Designing a minibinder for the KEOPS subunit Pcc1

An exposed strand edge offers backbone groups that need hydrogen-bond partners, while nonpolar side chains beside it favor burial. This site on Pcc1, a KEOPS complex subunit from Sulfuracidifex metallicus, presents both problems, with polar and charged groups nearby. The 94-residue starting binder pairs its first strand with the target's edge and lays its first helix alongside. All structures and binding effects here are computed predictions, and none has been measured.

Target: MNAKVNVKLSNIEGKNAELLYGAIRQEEIDKDLVTLELEGNSLSIKICACSYTKTRAILNSYILWLYTILQSLEEVEKNDREITP

Starting binder: SRAMILLFLPQVMPRLFALLDEPIPPKPPEPEIEPLVIVNLERGGRSIDIIFALDENDHLILRAKDKNGNYLYFPNGMEEEIKREFEEFKKEHQ

Computed backbone of the complex, before any changes:
Amino acid sequence: MNAKVNVKLSNIEGKNAELLYGAIRQEEIDKDLVTLELEGNSLSIKICACSYTKTRAILNSYILWLYTILQSLEEVEKNDREITP
Amino acid sequence: SRAMILLFLPQVMPRLFALLDEPIPPKPPEPEIEPLVIVNLERGGRSIDIIFALDENDHLILRAKDKNGNYLYFPNGMEEEIKREFEEFKKEHQ
Repeated sequence: MNAKVNVKLSNIEGKNAELLYGAIRQEEIDKDLVTLELEGNSLSIKICACSYTKTRAILNSYILWLYTILQSLEEVEKNDREITP
Repeated sequence: SRAMILLFLPQVMPRLFALLDEPIPPKPPEPEIEPLVIVNLERGGRSIDIIFALDENDHLILRAKDKNGNYLYFPNGMEEEIKREFEEFKKEHQ
């Protein structure tokens, strides 16, 4: 029995939704099983795999990558506030 | 932060999936919140939305909804347990 997981990042500030989408599209693994969608300021990662174990493995990979990108965006925003008049 | 919620998800995912296997009683409507992360889980024609947000003090707010938008109860103690775990998780990743 297939499991479906959709993780939606909602109310993403500024242009960060587009930046996240662009970055994670480069690592589009298992295209048959993963769909990435950008809707306004929301980003969705839809995973449909044949097992819960595989679904979790795919999700965990995207989580780590998204976390890294989000932390990088936070650092840029901090520097931007300190530099931009 | 949204990033912290994301990193926390693997810790809670097994318990969230288990909700699909049990009848979950509906609860009265909750005040609307601004979600940061929404996790939709589907299996065998059953579906549930788990909504993650943060209050003004960065404490976790959780909501569970069915396909029709009805709010659902978490099993006894689960919501409090997850909230406590998130607080510990934040300390470990500072």

Each round alters the working design, the best so far. Residues belong to the binder unless identified as the target's.

1. What does p.Val37Leu do in the binder's strand? Result: Affinity is expected to stay about the same. Valine only grazes target Val7, Lys8 and Leu9, whereas the longer leucine rests against target Val7 and Leu9. The closer fit brings no evident benefit, so Val37 stays.

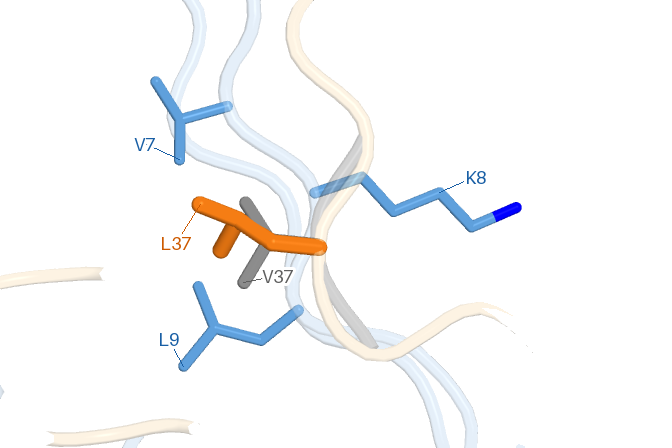
Close-up of p.Val37Leu with target Val7, Lys8 and Leu9; in close-ups, the old side chain is gray, the new one orange and target residues blue. Dashes in these pictures mark polar contacts in a single prediction; only those that persist from model to model count as bonds in the text.

2. How does the strand take p.Val37Phe + p.Asn40Lys? Result: No appreciable shift in affinity is expected, and neither change is kept. The phenylalanine ring meets target Leu9. Lysine retains asparagine's backbone hydrogen bonding with target Asn6, which requires no particular side chain.

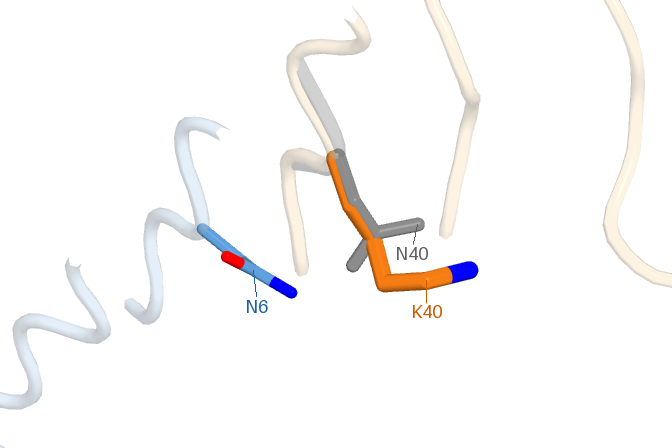
The p.Asn40Lys change beside target Asn6.

3. What follows from p.Pro14Glu + p.Val37Trp, in helix and strand respectively? Result: The pair is expected to reduce affinity and is discarded. Glu14 trades proline's contact with target Arg56 for packing and a backbone hydrogen bond to target Tyr52. Trp37 meets target Val7 and Leu9, while the binder's Leu6 and Leu9 lose contact with target Leu9 and Ile63, respectively. The bulky ring may displace the helix, but neither change can be blamed separately.

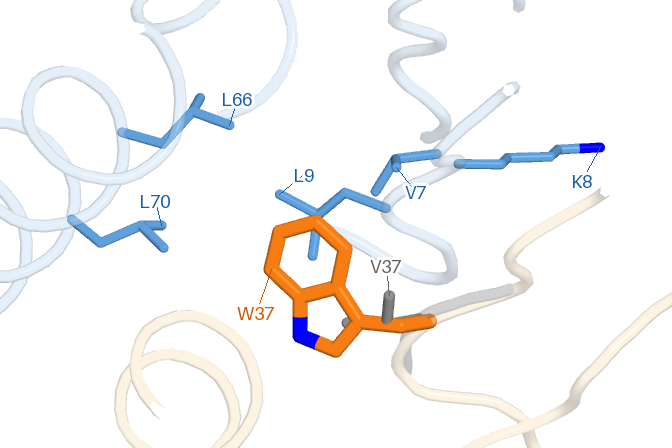
The p.Val37Trp change among target Val7, Lys8, Leu9, Leu66 and Leu70.

4. Does p.Glu42Gln, which removes a charge from the strand, matter? Result: Predicted affinity holds steady. Glutamine stops packing against target Lys4 but preserves the backbone pairing with it, suggesting that the charge contributes little. Glu42 remains.

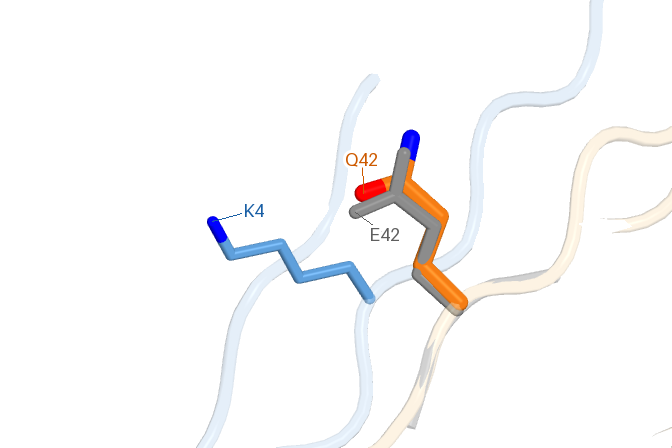
The p.Glu42Gln change beside target Lys4.

5. What happens with p.Arg2Gln at the start of the helix? Result: This is expected to leave affinity much as it was. Arginine touches target Leu9 and Ile12 and hydrogen-bonds to the backbone of target Ser10 and Asn11. Glutamine keeps only the Leu9 and Ser10 interactions, so the others appear dispensable. The working design is unchanged.

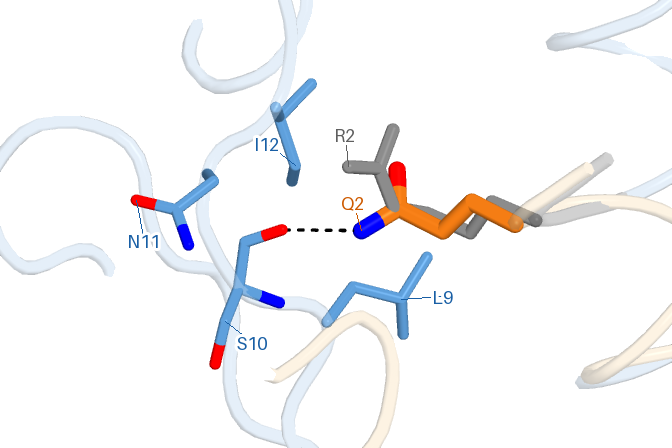
The p.Arg2Gln change near target Leu9, Ser10, Asn11 and Ile12.

6. How does the helix respond to p.Arg2Met + p.Pro10Arg? Result: Together they are expected to enhance affinity, and both enter the working design. Methionine gives up arginine's hydrogen bonds but still lies against target Leu9 and Ile12, a good chemical match for its nonpolar chain. Arg10 touches target Asn60 and Ile63 as proline did, and Leu6 gains contact with target Ile63 and Leu66. Removing proline may also steady the helix, although the two contributions cannot be separated.

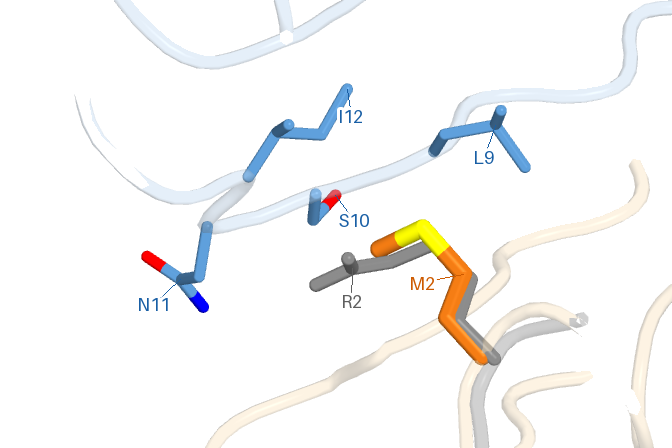
The p.Arg2Met change near target Leu9, Ser10, Asn11 and Ile12.

7. What comes of p.Leu41Tyr in the strand? Result: Expected affinity is about level with the working design's. Tyrosine keeps leucine's contact with target Val5 and reaches target Ala3, which Phe17 stops touching. One ring may simply substitute for another, and Leu41 is retained.

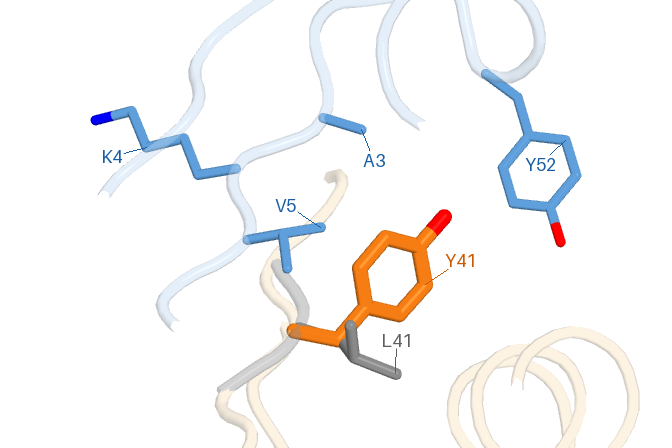
The p.Leu41Tyr change with target Ala3, Lys4, Val5 and Tyr52.

8. What is the effect of p.Leu9Phe in the helix? Result: Affinity is expected neither to rise nor to fall appreciably. Leucine lies against target Ile63, whereas phenylalanine meets target Leu59. Exchanging one nonpolar partner for another seems an even trade, so the leucine stays.

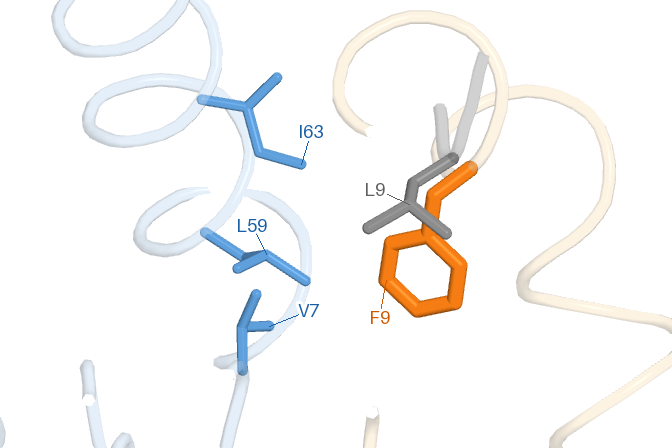
The p.Leu9Phe change among target Val7, Leu59 and Ile63.

9. How does p.Glu34Phe + p.Leu36Lys fare where the loop joins the strand? Result: The pair makes little difference to predicted affinity and is set aside. Phe34 packs against target Asn11, which glutamate only brushes, but a polar amide probably offers the ring little reward. Lys36 maintains the backbone pairing with target Ser10.

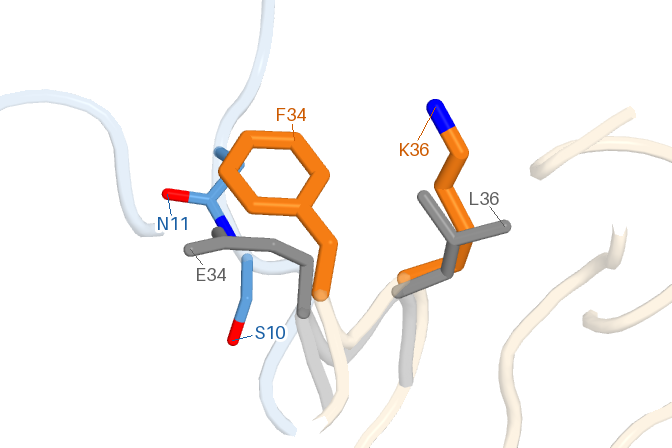
The p.Glu34Phe + p.Leu36Lys changes beside target Ser10 and Asn11.

10. What about p.Met13Ile + p.Leu36Val, in helix and strand? Result: Similar affinity is expected, and neither is adopted. Isoleucine takes over methionine's nonpolar contact with target Leu59, while valine pairs with the backbone of target Ser10 just as leucine does.

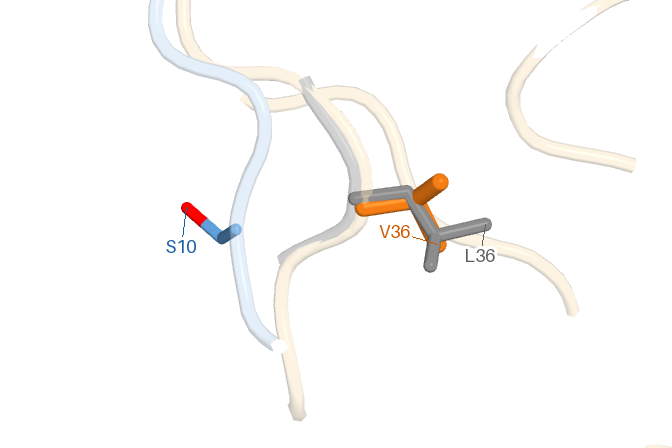
The p.Leu36Val change beside target Ser10.

11. What does an acidic strand residue, p.Ile38Asp, bring? Result: The expected effect on affinity is negligible. Aspartate keeps the backbone pairing with target Lys8 but loses isoleucine's packing against it. No salt bridge appears despite the opposite charges, and Ile38 stays.

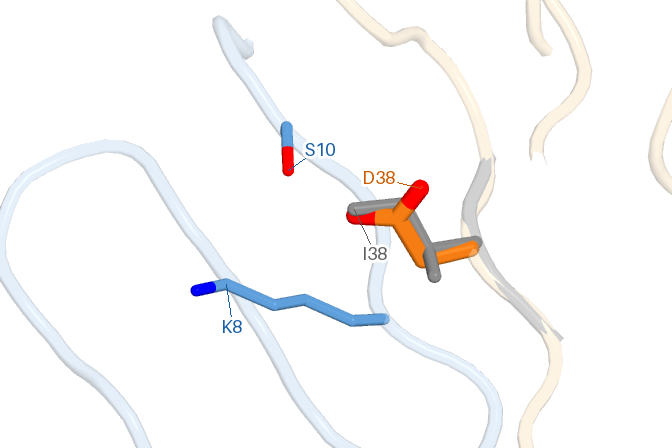
The p.Ile38Asp change near target Lys8 and Ser10.

12. Does p.Phe17Leu in the helix make a difference? Result: Predicted affinity scarcely moves. Phenylalanine spans target Ala3, Val5 and Tyr52, while the smaller leucine reaches only Tyr52. New contacts elsewhere, including the binder's Leu9 with target Val7, may compensate. Phe17 is kept.

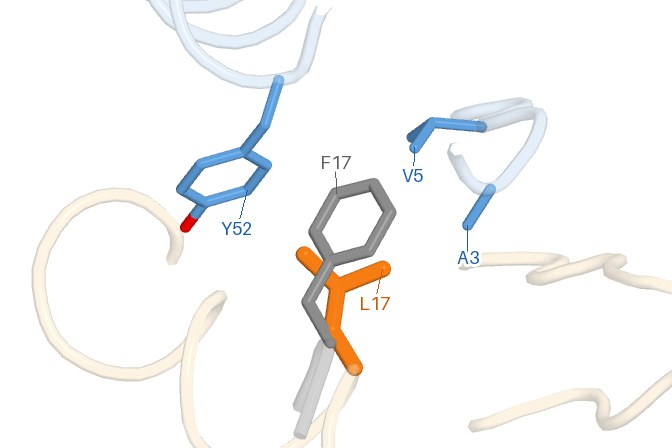
The p.Phe17Leu change with target Ala3, Val5 and Tyr52.

13. How does p.Met2Phe perform at the start of the helix? Result: Comparable affinity is expected, so Met2 remains. The ring adds target Ser10 to methionine's partners, target Leu9 and Ile12. Meanwhile Leu6, Val37 and Ile38 lose some packing, possibly offsetting any gain.

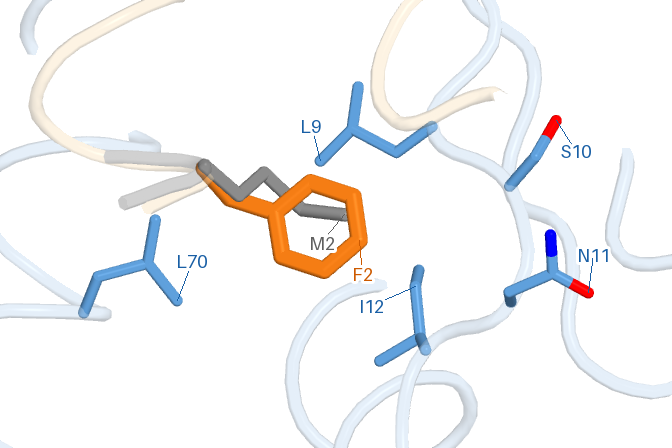
The p.Met2Phe change among target Leu9, Ser10, Asn11, Ile12 and Leu70.

14. What do p.Pro35Gln + p.Asn40Leu do in loop and strand? Result: They are expected to leave affinity essentially unaltered and are not carried forward. The backbone hydrogen bonds persist, from position 35 to target Asn11 and from position 40 to target Asn6. Leucine also leans on that Asn6, to no apparent advantage.

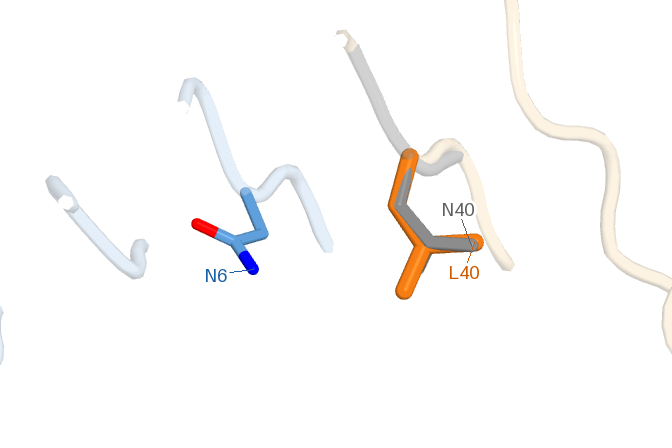
The p.Asn40Leu change beside target Asn6.

15. How does the loop take p.Pro35Ile? Result: Again, no real difference in affinity is expected. Isoleucine makes the same backbone hydrogen bond to target Asn11, so proline's rigid ring seems unnecessary for it. The working design stands.

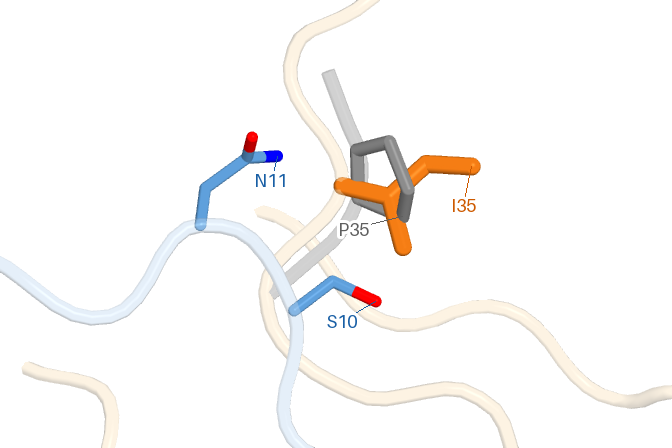
The p.Pro35Ile change near target Ser10 and Asn11.

16. What follows from p.Leu36Tyr in the strand? Result: Modelled affinity stays close to the working design's, which keeps Leu36. Like leucine, lysine and valine, tyrosine pairs with target Ser10 through its backbone, suggesting that the side chain matters little here.

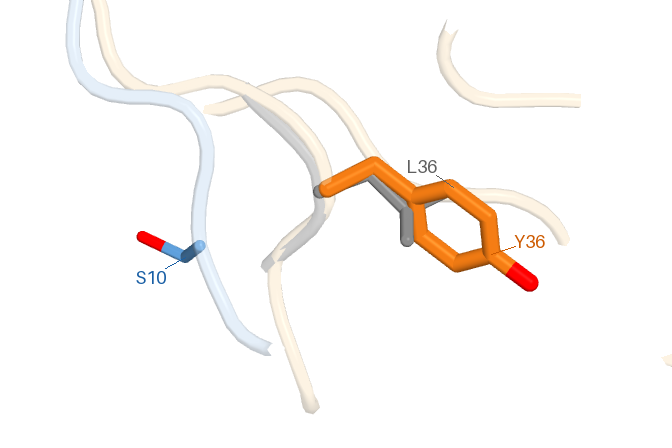
The p.Leu36Tyr change beside target Ser10.

17. What does p.Pro35Asp do in the loop? Result: It is expected to be roughly neutral for affinity and is passed over. Aspartate retains the backbone bond to target Asn11 and adds a hydrogen bond to target Ser10, perhaps merely replacing one with water.

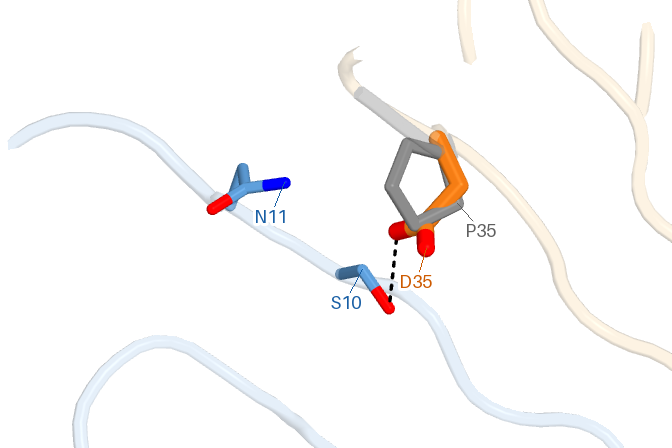
The p.Pro35Asp change near target Ser10 and Asn11.

18. What is the effect of p.Pro14Asp in the helix? Result: The change is expected to enhance affinity and joins the working design. Proline only packs against target Arg56, whereas aspartate forms a salt bridge with it. Aspartate also rests on target Tyr52, hydrogen-bonding to it through both side chain and backbone. Met13 gains a backbone bond to that tyrosine and contact with target Val5, which Phe17 relinquishes. The short carboxylate seems well placed: the longer glutamate in round 3 makes no such salt bridge, though its accompanying changes and background cloud the comparison.

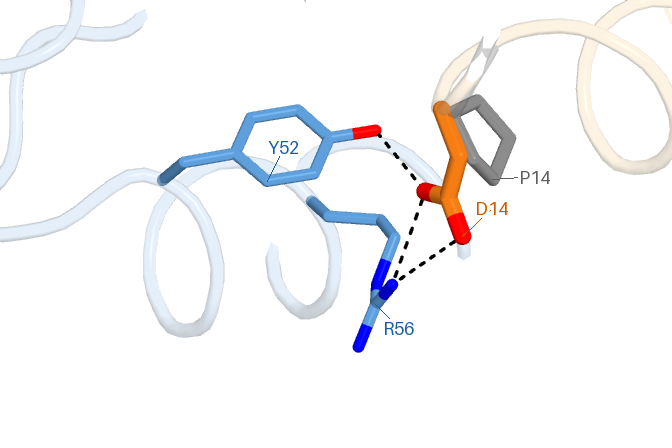
The p.Pro14Asp change with target Tyr52 and Arg56.

19. Does shortening a loop side chain with p.Glu34Asp matter? Result: Affinity is expected to remain about the same. Both acids make only glancing contact with target Asn11, and Glu34 stays.

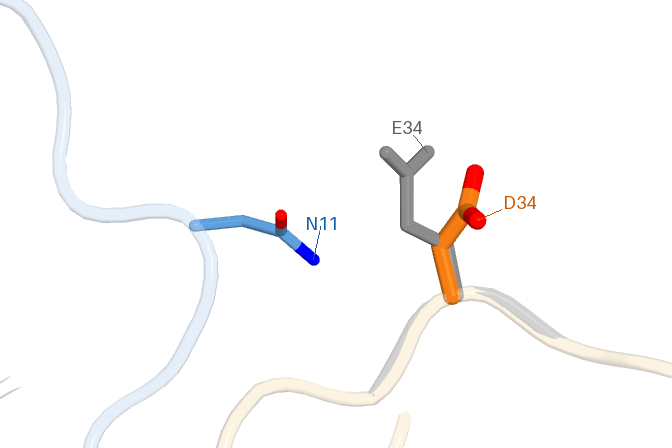
The p.Glu34Asp change beside target Asn11.

The best design overall comes from round 18 and carries p.Arg2Met + p.Pro10Arg + p.Pro14Asp. It is expected to bind far more strongly than the starting binder, and its interface is modelled with confidence.

Final binder: SMAMILLFLRQVMDRLFALLDEPIPPKPPEPEIEPLVIVNLERGGRSIDIIFALDENDHLILRAKDKNGNYLYFPNGMEEEIKREFEEFKKEHQ

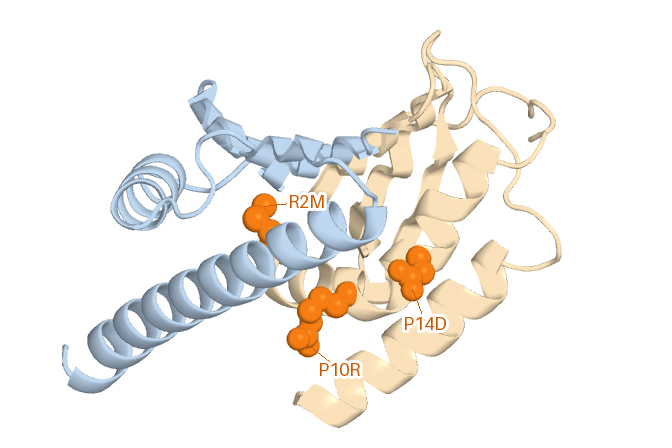
The whole final complex, with the target pale blue, the binder pale orange and side chains that differ from the start as orange spheres.

For this target, the predictions favor a paired strand beside a largely nonpolar helix face. Binder positions 36, 38, 40 and 42 bond to the backbone of target Ser10, Lys8, Asn6 and Lys4 and tolerate varied side chains, as do loop positions 34 and 35. Val37, Val39 and Leu41 supply nonpolar cover for target Leu9, Val7 and Val5. On the helix, nonpolar residues at positions 2, 3, 6, 7, 9, 13 and 17 cover the target's strand and its helical residues from Tyr52 to Leu70, with no predicted gain from larger rings at 2 or 9.

The clearest predicted preference is aspartate at binder position 14, facing target Tyr52 and Arg56. Methionine at 2 and arginine at 10 are favored as a pair. The predictions argue against combining glutamate at 14 with tryptophan at 37, and give little reason to add bulk or charge along the strand merely to make more contacts.